The target is a Cyanophyceae protein annotated as containing a putative transposase helix-turn-helix domain.

Target sequence: MLHKAVQVRLYPSQQQILLAQTFGRARWWWNYALNKSIGTYKQTGKRLGQLALNALLPKLKKAEDTCWLANCYSQVLQATTLNLTTAYKNFFDKRAGFPKFKSK

Starting nanobody, numbered sequentially along the chain: QVQLQESGGGLVQPGGSLRLSCAASGSTFSDYYMGWYRQPPGKQREWVATITDIGLPFYADSVKGRFAISRDNAKNTVYLQMNDLKPEDTAVYYCNANSYYDDSWGQGTQVTVSS

In silico complex, binder last:
């Protein structure tokens, strides 16, 4: 039987790099969706809902500048959309201020 | 990082008016969402108003109809016109600049509404 400690060695730096890339991609999607929602609201008077925001992702995954989104876990991007639409709901229900871009 | 400097605070009687200014330096002002927040005595900081990079304003219910946010991109300045001031508007008012890469705050300016 192989030594359990030797056989279950993890590579924490690779795991940390993947997490950092995941947070940066979720942050990018949050910011893009927020800005897109404001632009659409100016043009139409309506905000993009969760389904409409998620429907943007297939086109973005095919575009040269944003095709790296195809390598993101779909659940992470969809959770980000849910979090953004929840922030809008809280704003319109008077429980929170206007949603902000995420920096860092 | 953008640097922000508020001005225009002071003491005013109820029903009076003040105009706050926030001058920005150091970055491309036109890319920012600009906002005003306030911290009343003994309370948490609360959102007051936001104006987007494309000029759409949004207001907290407590100030809607009395306050007006505007921006002048040529002067790198955002304004808060405060009319019909009430004692509950007494607070330190903070300017905020928010973008994809920056979330900067001013030092604050005191507004006191008292007889």
């Amino acid at each position: 039987m192989l030594h359990k400690a030797v056989q279950v060695r993890l590579y924490p730096s690779q795991q940390q790099i993947l997490l950092a890339q995941t947070f940066g991609r979720a942050r990018w999607w949050w910011n893009y969706a927020l800005n897109k929602s404001i632009g659409t609201y100016k043009q139409t008077g309506k905000r993009l809902g969760q389904l409409a925001l998620n429907a943007l992702l297939p086109k973005l995954k095919k575009a040269e500048d944003t095709c790296w989104l195809a390598n993101c876990y779909s659940q992470v991007l969809q959770a980000t959309t849910l979090n953004l639409t929840t922030a809008y709901k809280n704003f319109f229900d008077k429980r929170a201020g206007f949603p902000k871009f995420k920096s860092k | 990082q953008v640097q922000l400097q508020e001005s225009g605070g002071g003491l005013v009687q109820p029903g009076g008016s003040l105009r706050l200014s926030c001058a920005a330096s150091g970055s491309t002002f036109s890319d920012y969402y600009m906002g005003w927040y306030r911290q009343p005595p003994g309370k948490q900081r609360e959102w007051v108003a936001t104006i987007t990079d494309i000029g759409l304003p949004f207001y907290a219910d407590s100030v809607k109809g009395r306050f007006a946010i505007s921006r002048d991109n040529a002067k790198n300045t955002v304004y808060l016109q405060m009319n019909d001031l009430k004692p509950e508007d007494t607070a330190v008012y903070y300017c905020n600049a928010n973008s994809y890469y920056d979330d900067s705050w001013g030092q604050g300016t005191q507004v006191t509404v008292s007889s």

All structures and outcomes here are computed predictions, and none has been tested by experiment.

The first mutant changes isoleucine 54 to glycine in the binder's CDR2, and the predicted effect is positive. Ile54 packs against the target's helical residues Ile38 and Lys42 and makes a backbone hydrogen bond to Lys42. Gly54 only grazes that lysine, and the binder's Thr52 loses contact with Ile38. The reduced packing does not explain the gain, though glycine may let the loop sit with less strain. This mutant becomes the parent.

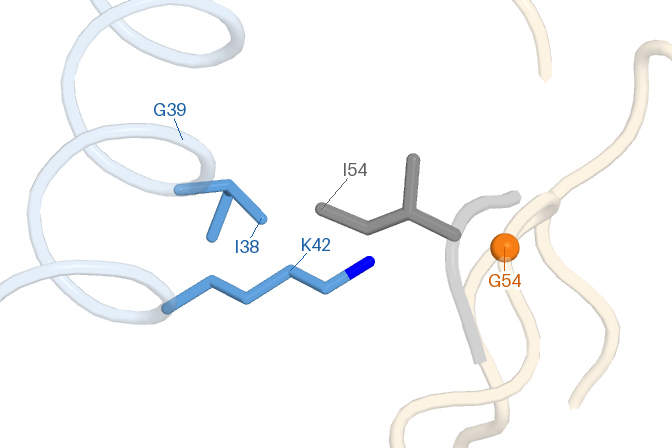
Isoleucine 54 to glycine beside target Ile38, Gly39 and Lys42, with the old side chain gray, the new one orange and target residues blue. Throughout, dashed lines are the polar contacts of just the one model drawn; only those that persist from model to model count as bonds in the text.

Changing tyrosine 100 to leucine and aspartate 102 to threonine, both in CDR3, is predicted to be strongly deleterious. Leu100 meets the same target residues as the tyrosine, Asn31 and Phe101, and position 102 still brushes the target's Ser103. The contacts give no clear cause; the loss of either the aromatic ring or the negative charge could matter.

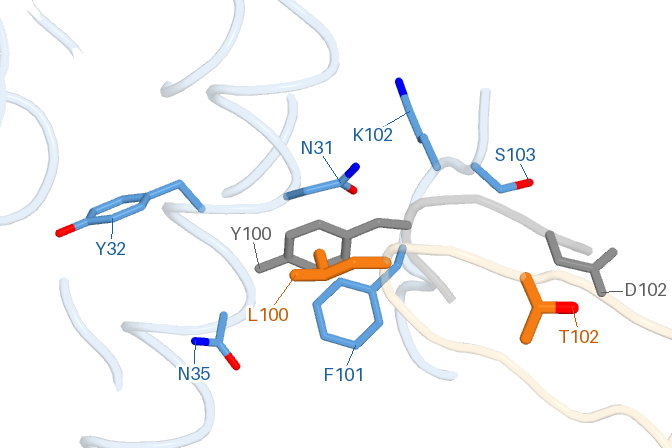
Tyrosine 100 to leucine and aspartate 102 to threonine, near target Asn31, Phe101 and Ser103.

Leucine 56 to arginine in CDR2, with tyrosine 101 to phenylalanine in CDR3, has a large negative predicted effect. No reliable binding arrangement emerges. The parent's Leu56 lies against the target's Lys42, where arginine would bring like charges together. That seems the likelier cause, since the binder's Tyr101 has only marginal contact with target Ser103.

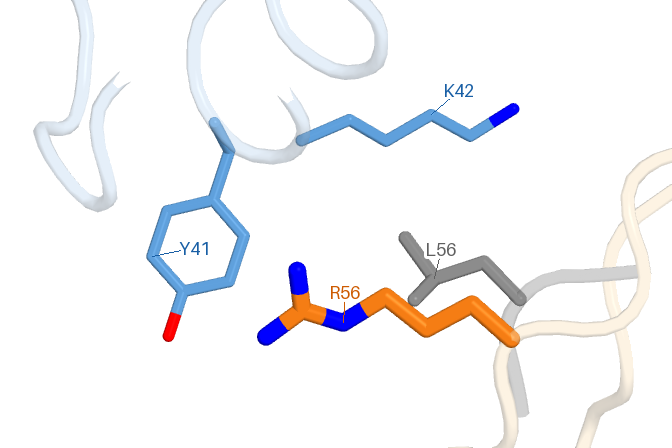
Leucine 56 to arginine, with target Tyr41 and Lys42.

Tyrosine 100 to tryptophan, paired with tyrosine 101 to glutamine, is predicted to be beneficial. Trp100 keeps the tyrosine's contacts with target Asn31 and Phe101 and extends to Trp28 and Tyr32, while Gln101 remains at the edge of Ser103. The broader ring plausibly covers this aromatic patch better, although the edits are not tested separately. Both pass into the new parent.

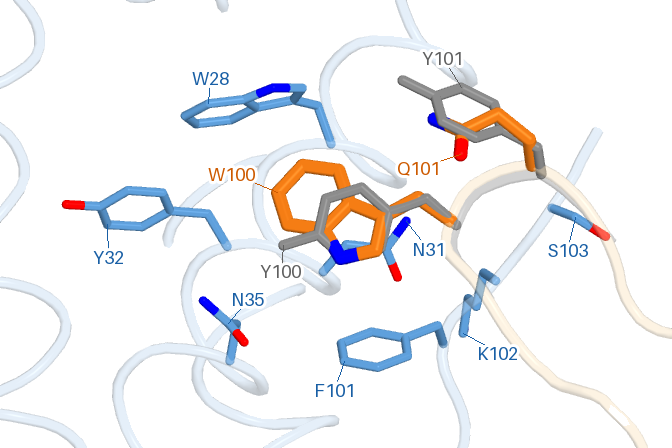
Tyrosine 100 to tryptophan and tyrosine 101 to glutamine, with target Trp28, Asn31, Tyr32, Phe101 and Ser103.

For phenylalanine 58 to valine in CDR2 and asparagine 98 to isoleucine in CDR3, the predicted effect is sharply negative. The mutant has no dependable placement on the target. In the parent, Phe58 rests against the target's Tyr41, Phe91 and Phe98, and Asn98 packs against target Lys100 and Phe101 while hydrogen bonding to the latter's backbone. Valine is probably too short to span the aromatic cluster, and an isoleucine side chain cannot form hydrogen bonds.

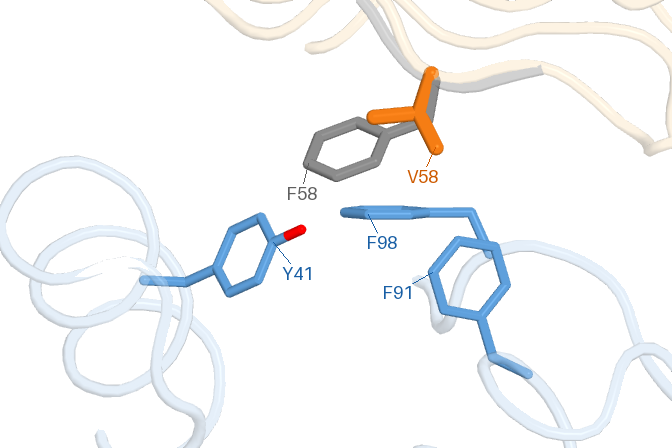
Phenylalanine 58 to valine, overlaid on the parent's pose, with target Tyr41, Phe91 and Phe98.

The next mutant combines tyrosine 33 to asparagine in CDR1 with asparagine 98 to aspartate, and is predicted to be highly deleterious. Its position on the target is uncertain. The parent's Tyr33 packs against target Ile38, Phe98 and Phe101, so one edit strips away nonpolar surface. The other replaces an amide with a carboxylate, which cannot donate a hydrogen bond to a backbone carbonyl. Either could be responsible.

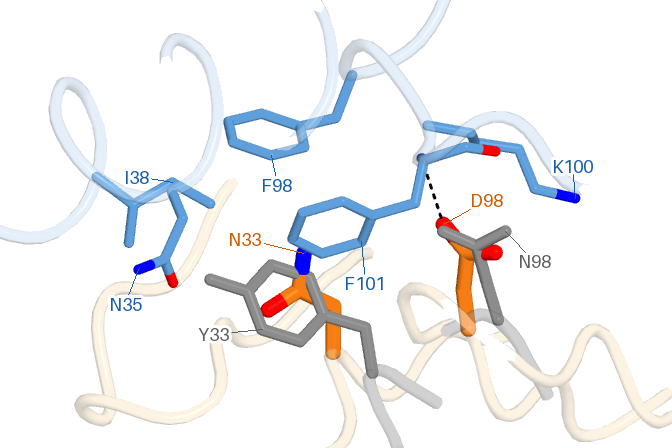
Tyrosine 33 to asparagine and asparagine 98 to aspartate, near target Ile38, Phe98, Lys100 and Phe101.

With tyrosine 33 to methionine accompanying asparagine 98 to aspartate, the predicted effect is again strongly negative. No convincing complex forms, even though methionine keeps a sizeable nonpolar side chain facing target Ile38, Phe98 and Phe101. Suspicion therefore leans toward the shared Asp98.

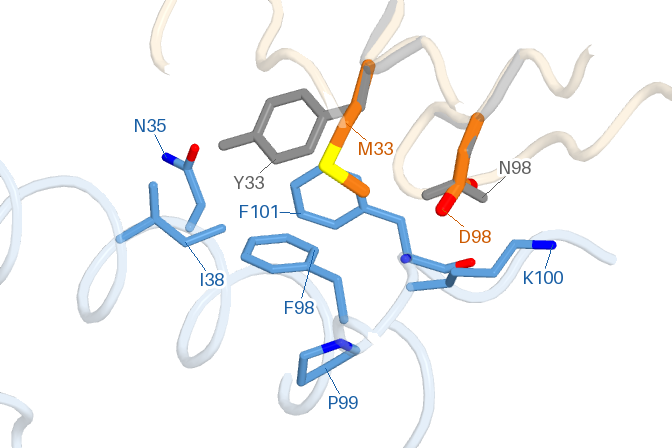
Tyrosine 33 to methionine and asparagine 98 to aspartate, overlaid on the parent's pose, with target Ile38, Phe98, Lys100 and Phe101.

Asparagine 96 to tyrosine in CDR3, together with asparagine 98 to aspartate, is predicted to be roughly neutral. The binder, however, adopts a different pose. Position 96, formerly just touching target Lys100, now packs against Gln50 and Leu51 and hydrogen bonds to Gln50. Asp98 leaves the target's Lys100 and Phe101 for Gly49 and Leu51, bonding to the Gln50 backbone. This is no evidence that aspartate suits the original site, and the parent is retained.

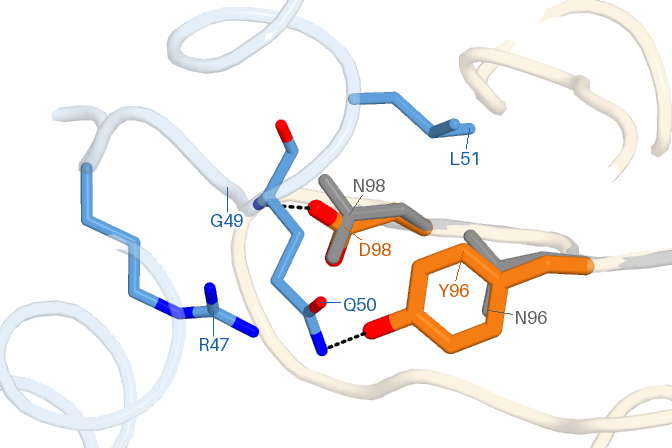
Asparagine 96 to tyrosine and asparagine 98 to aspartate, with the parent overlaid on the new pose beside target Gly49, Gln50 and Leu51.

A large negative effect is predicted for asparagine 98 to aspartate with tryptophan 100 to aspartate. The binder finds no settled pose. Both the amide's bond to target Phe101 and the ring's packing against Trp28, Asn31, Tyr32 and Phe101 are at stake. Despite the target's nearby lysines, negative charge appears a poor substitute.

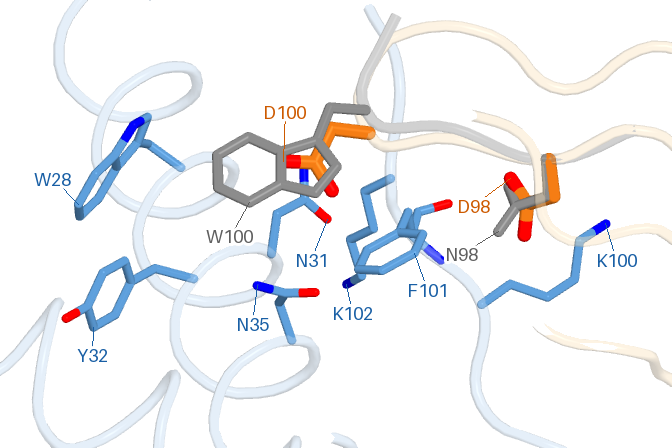
Asparagine 98 and tryptophan 100 each to aspartate, overlaid on the parent's pose, with target Trp28, Asn31, Tyr32, Lys100 and Phe101.

Tyrosine 33 to asparagine returns, now with aspartate 53 to serine in CDR2, and the predicted effect is positive. Asn33 only skims target Ile38, Phe98 and Phe101, and position 53 has no persistent contact before or after. The gains lie nearby: the binder's Thr52 packs against Phe98, Gly54 makes a backbone hydrogen bond to Lys42, and Leu56 reaches Tyr41. Removing the bulky tyrosine may let CDR2 settle closer, though Ser53 could also contribute. The tolerance of Asn33 further implicates Asp98 in the earlier pairing. This mutant becomes the parent.

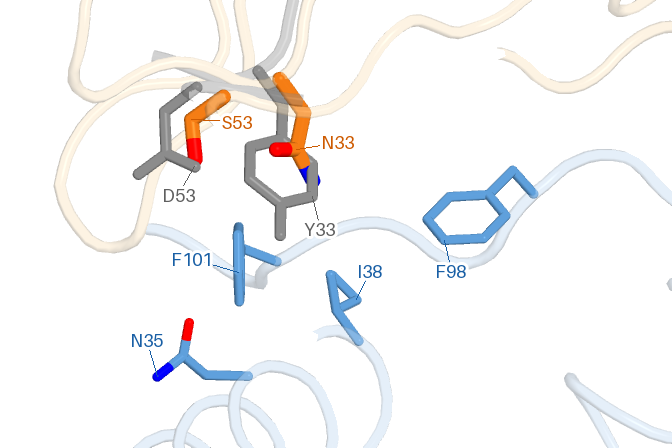
Tyrosine 33 to asparagine and aspartate 53 to serine, with target Asn35, Ile38, Phe98 and Phe101.

Threonine 50 to leucine in CDR2 and serine 99 to alanine in CDR3 are together predicted to be very deleterious. Leu50 still packs against target Phe98, but the binder's Trp47 and Thr52 lose that ring, suggesting that leucine crowds them out. The binder's Lys64 also comes unfavorably close to target Lys94. Position 99 keeps its light contact with target Phe101 and loses the one with Ser103.

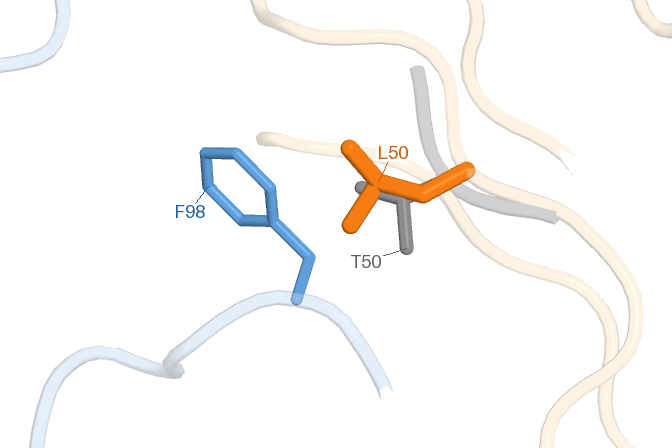
Threonine 50 to leucine, with target Phe98.

When threonine 52 to valine is combined with serine 99 to isoleucine, the predicted effect is strongly negative. The complex is left poorly defined. Valine resembles threonine in shape and might be expected to suit the target's Ile38 and Phe98, but it lacks the hydroxyl. Isoleucine adds bulk where serine just reaches target Phe101 and Ser103. The two effects cannot be separated.

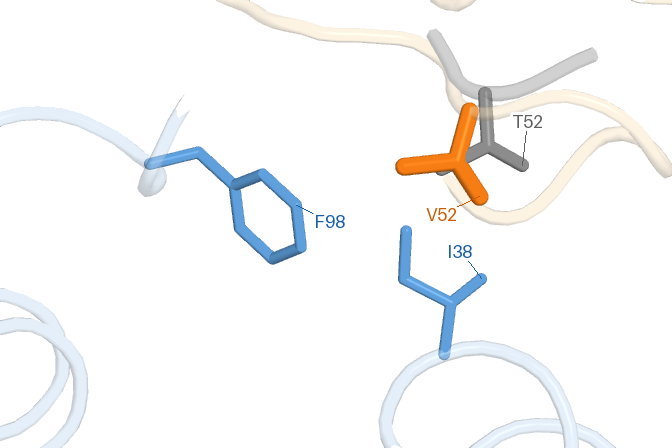
Threonine 52 to valine, with target Ile38 and Phe98.

Asparagine 33 to leucine with phenylalanine 58 to leucine is predicted to be severely deleterious. No credible pose results. Leu58 offers no ring to the target's Tyr41, Phe91 and Phe98, and Leu33 may reverse whatever advantage the small polar residue gives beside Ile38.

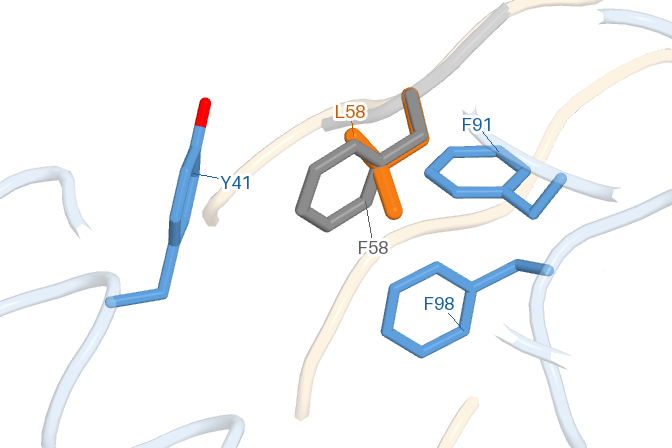
Phenylalanine 58 to leucine, overlaid on the parent's pose, with target Tyr41, Phe91 and Phe98.

The predicted effect of asparagine 33 to methionine plus aspartate 102 to glutamine is also strongly negative. The binder cannot be placed with confidence. Methionine restores bulk near target Ile38, Phe98 and Phe101, although the larger tyrosine was once accommodated there. Asp102 merely brushes target Ser103, but its charge may help alongside this lysine-rich loop.

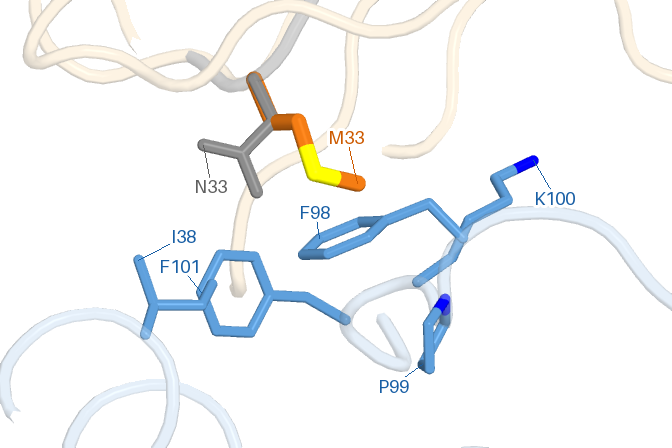
Asparagine 33 to methionine, overlaid on the parent's pose, with target Ile38, Phe98 and Phe101.

Pairing threonine 50 to leucine with aspartate 102 to valine is predicted to be highly deleterious. No reliable arrangement is found. Crowding at the target's Phe98 and loss of charge near its Ser103 are both plausible, and each echoes an earlier mutant.

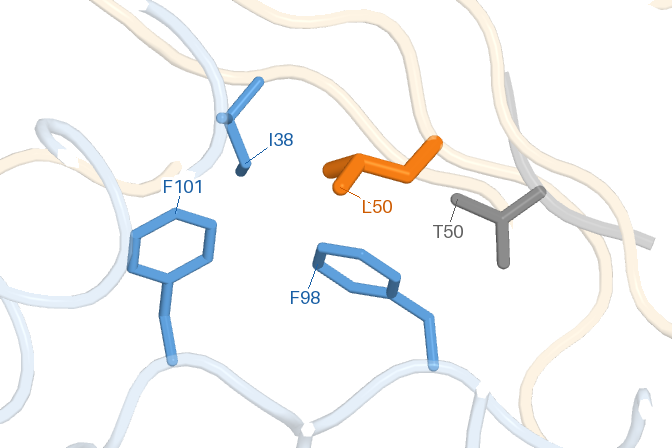
Threonine 50 to leucine, with target Ile38, Phe98 and Phe101.

Phenylalanine 58 to aspartate, with asparagine 96 to tyrosine, has a large negative predicted effect. The pose is unresolved. A carboxylate would be costly to bury against target Tyr41, Phe91 and Phe98, and Tyr96 adds bulk where asparagine scarcely reaches target Lys100.

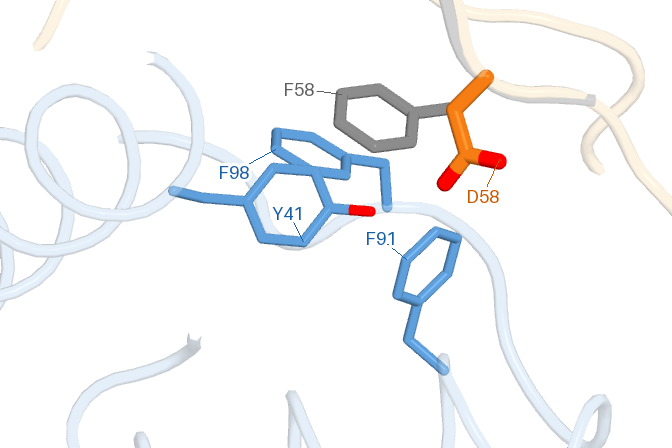
Phenylalanine 58 to aspartate, overlaid on the parent's pose, with target Tyr41, Phe91 and Phe98.

Glycine 54 to serine with phenylalanine 58 to leucine is predicted to be strongly deleterious. Ser54 keeps the backbone hydrogen bond to target Lys42 and adds packing against it. Leu58, however, retains only the target's Phe98, giving up Tyr41 and Phe91, and the binder's Thr52 loses Phe98. The missing ring is the likelier cause.

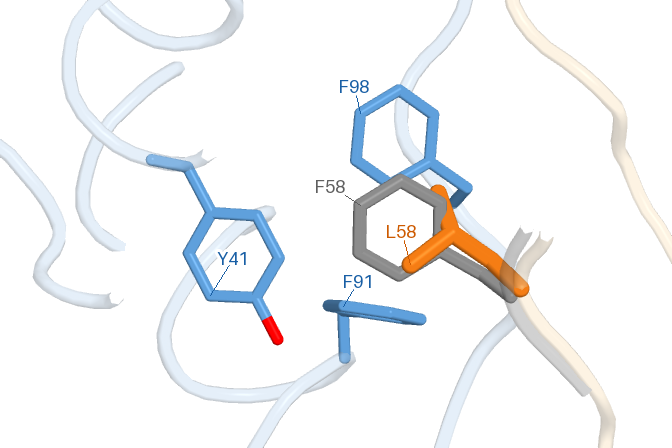
Phenylalanine 58 to leucine, with target Tyr41, Phe91 and Phe98.

The best design carries Asn33, Ser53, Gly54, Trp100 and Gln101. It is predicted to be far better than the starting nanobody, with moderate confidence in its interface.

Final sequence: QVQLQESGGGLVQPGGSLRLSCAASGSTFSDYNMGWYRQPPGKQREWVATITSGGLPFYADSVKGRFAISRDNAKNTVYLQMNDLKPEDTAVYYCNANSWQDDSWGQGTQVTVSS

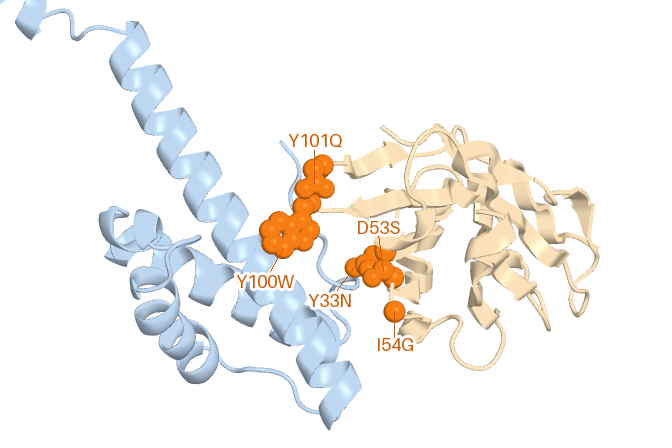
The final complex, with the target pale blue, the binder pale orange and the side chains that differ from the start as orange spheres.

The predictions favor a binder that covers the target's aromatic patches with rings of its own: Phe58 against Tyr41, Phe91 and Phe98, and Trp100 against Trp28, Asn31, Tyr32 and Phe101. Around the target's Phe98, they favor the binder's framework Trp47 alongside compact threonines at 50 and 52, with small residues at 33 and 54 and a nonpolar Leu56 against target Tyr41 and Lys42.

The modelled polar anchors are the binder's Asn98, bonded to the target's Phe101 backbone, the Gly54 backbone, bonded to Lys42, and the salt bridges from binder Asp61 and Asp103 to target Lys94 and Lys100. The predictions discourage replacing the ring at binder position 58 or 100 with an aliphatic or acidic side chain, enlarging position 50, placing positive charge at 56, or giving up Asn98 or Asp102. Because these warnings come from paired edits, each is an inference about the individual position.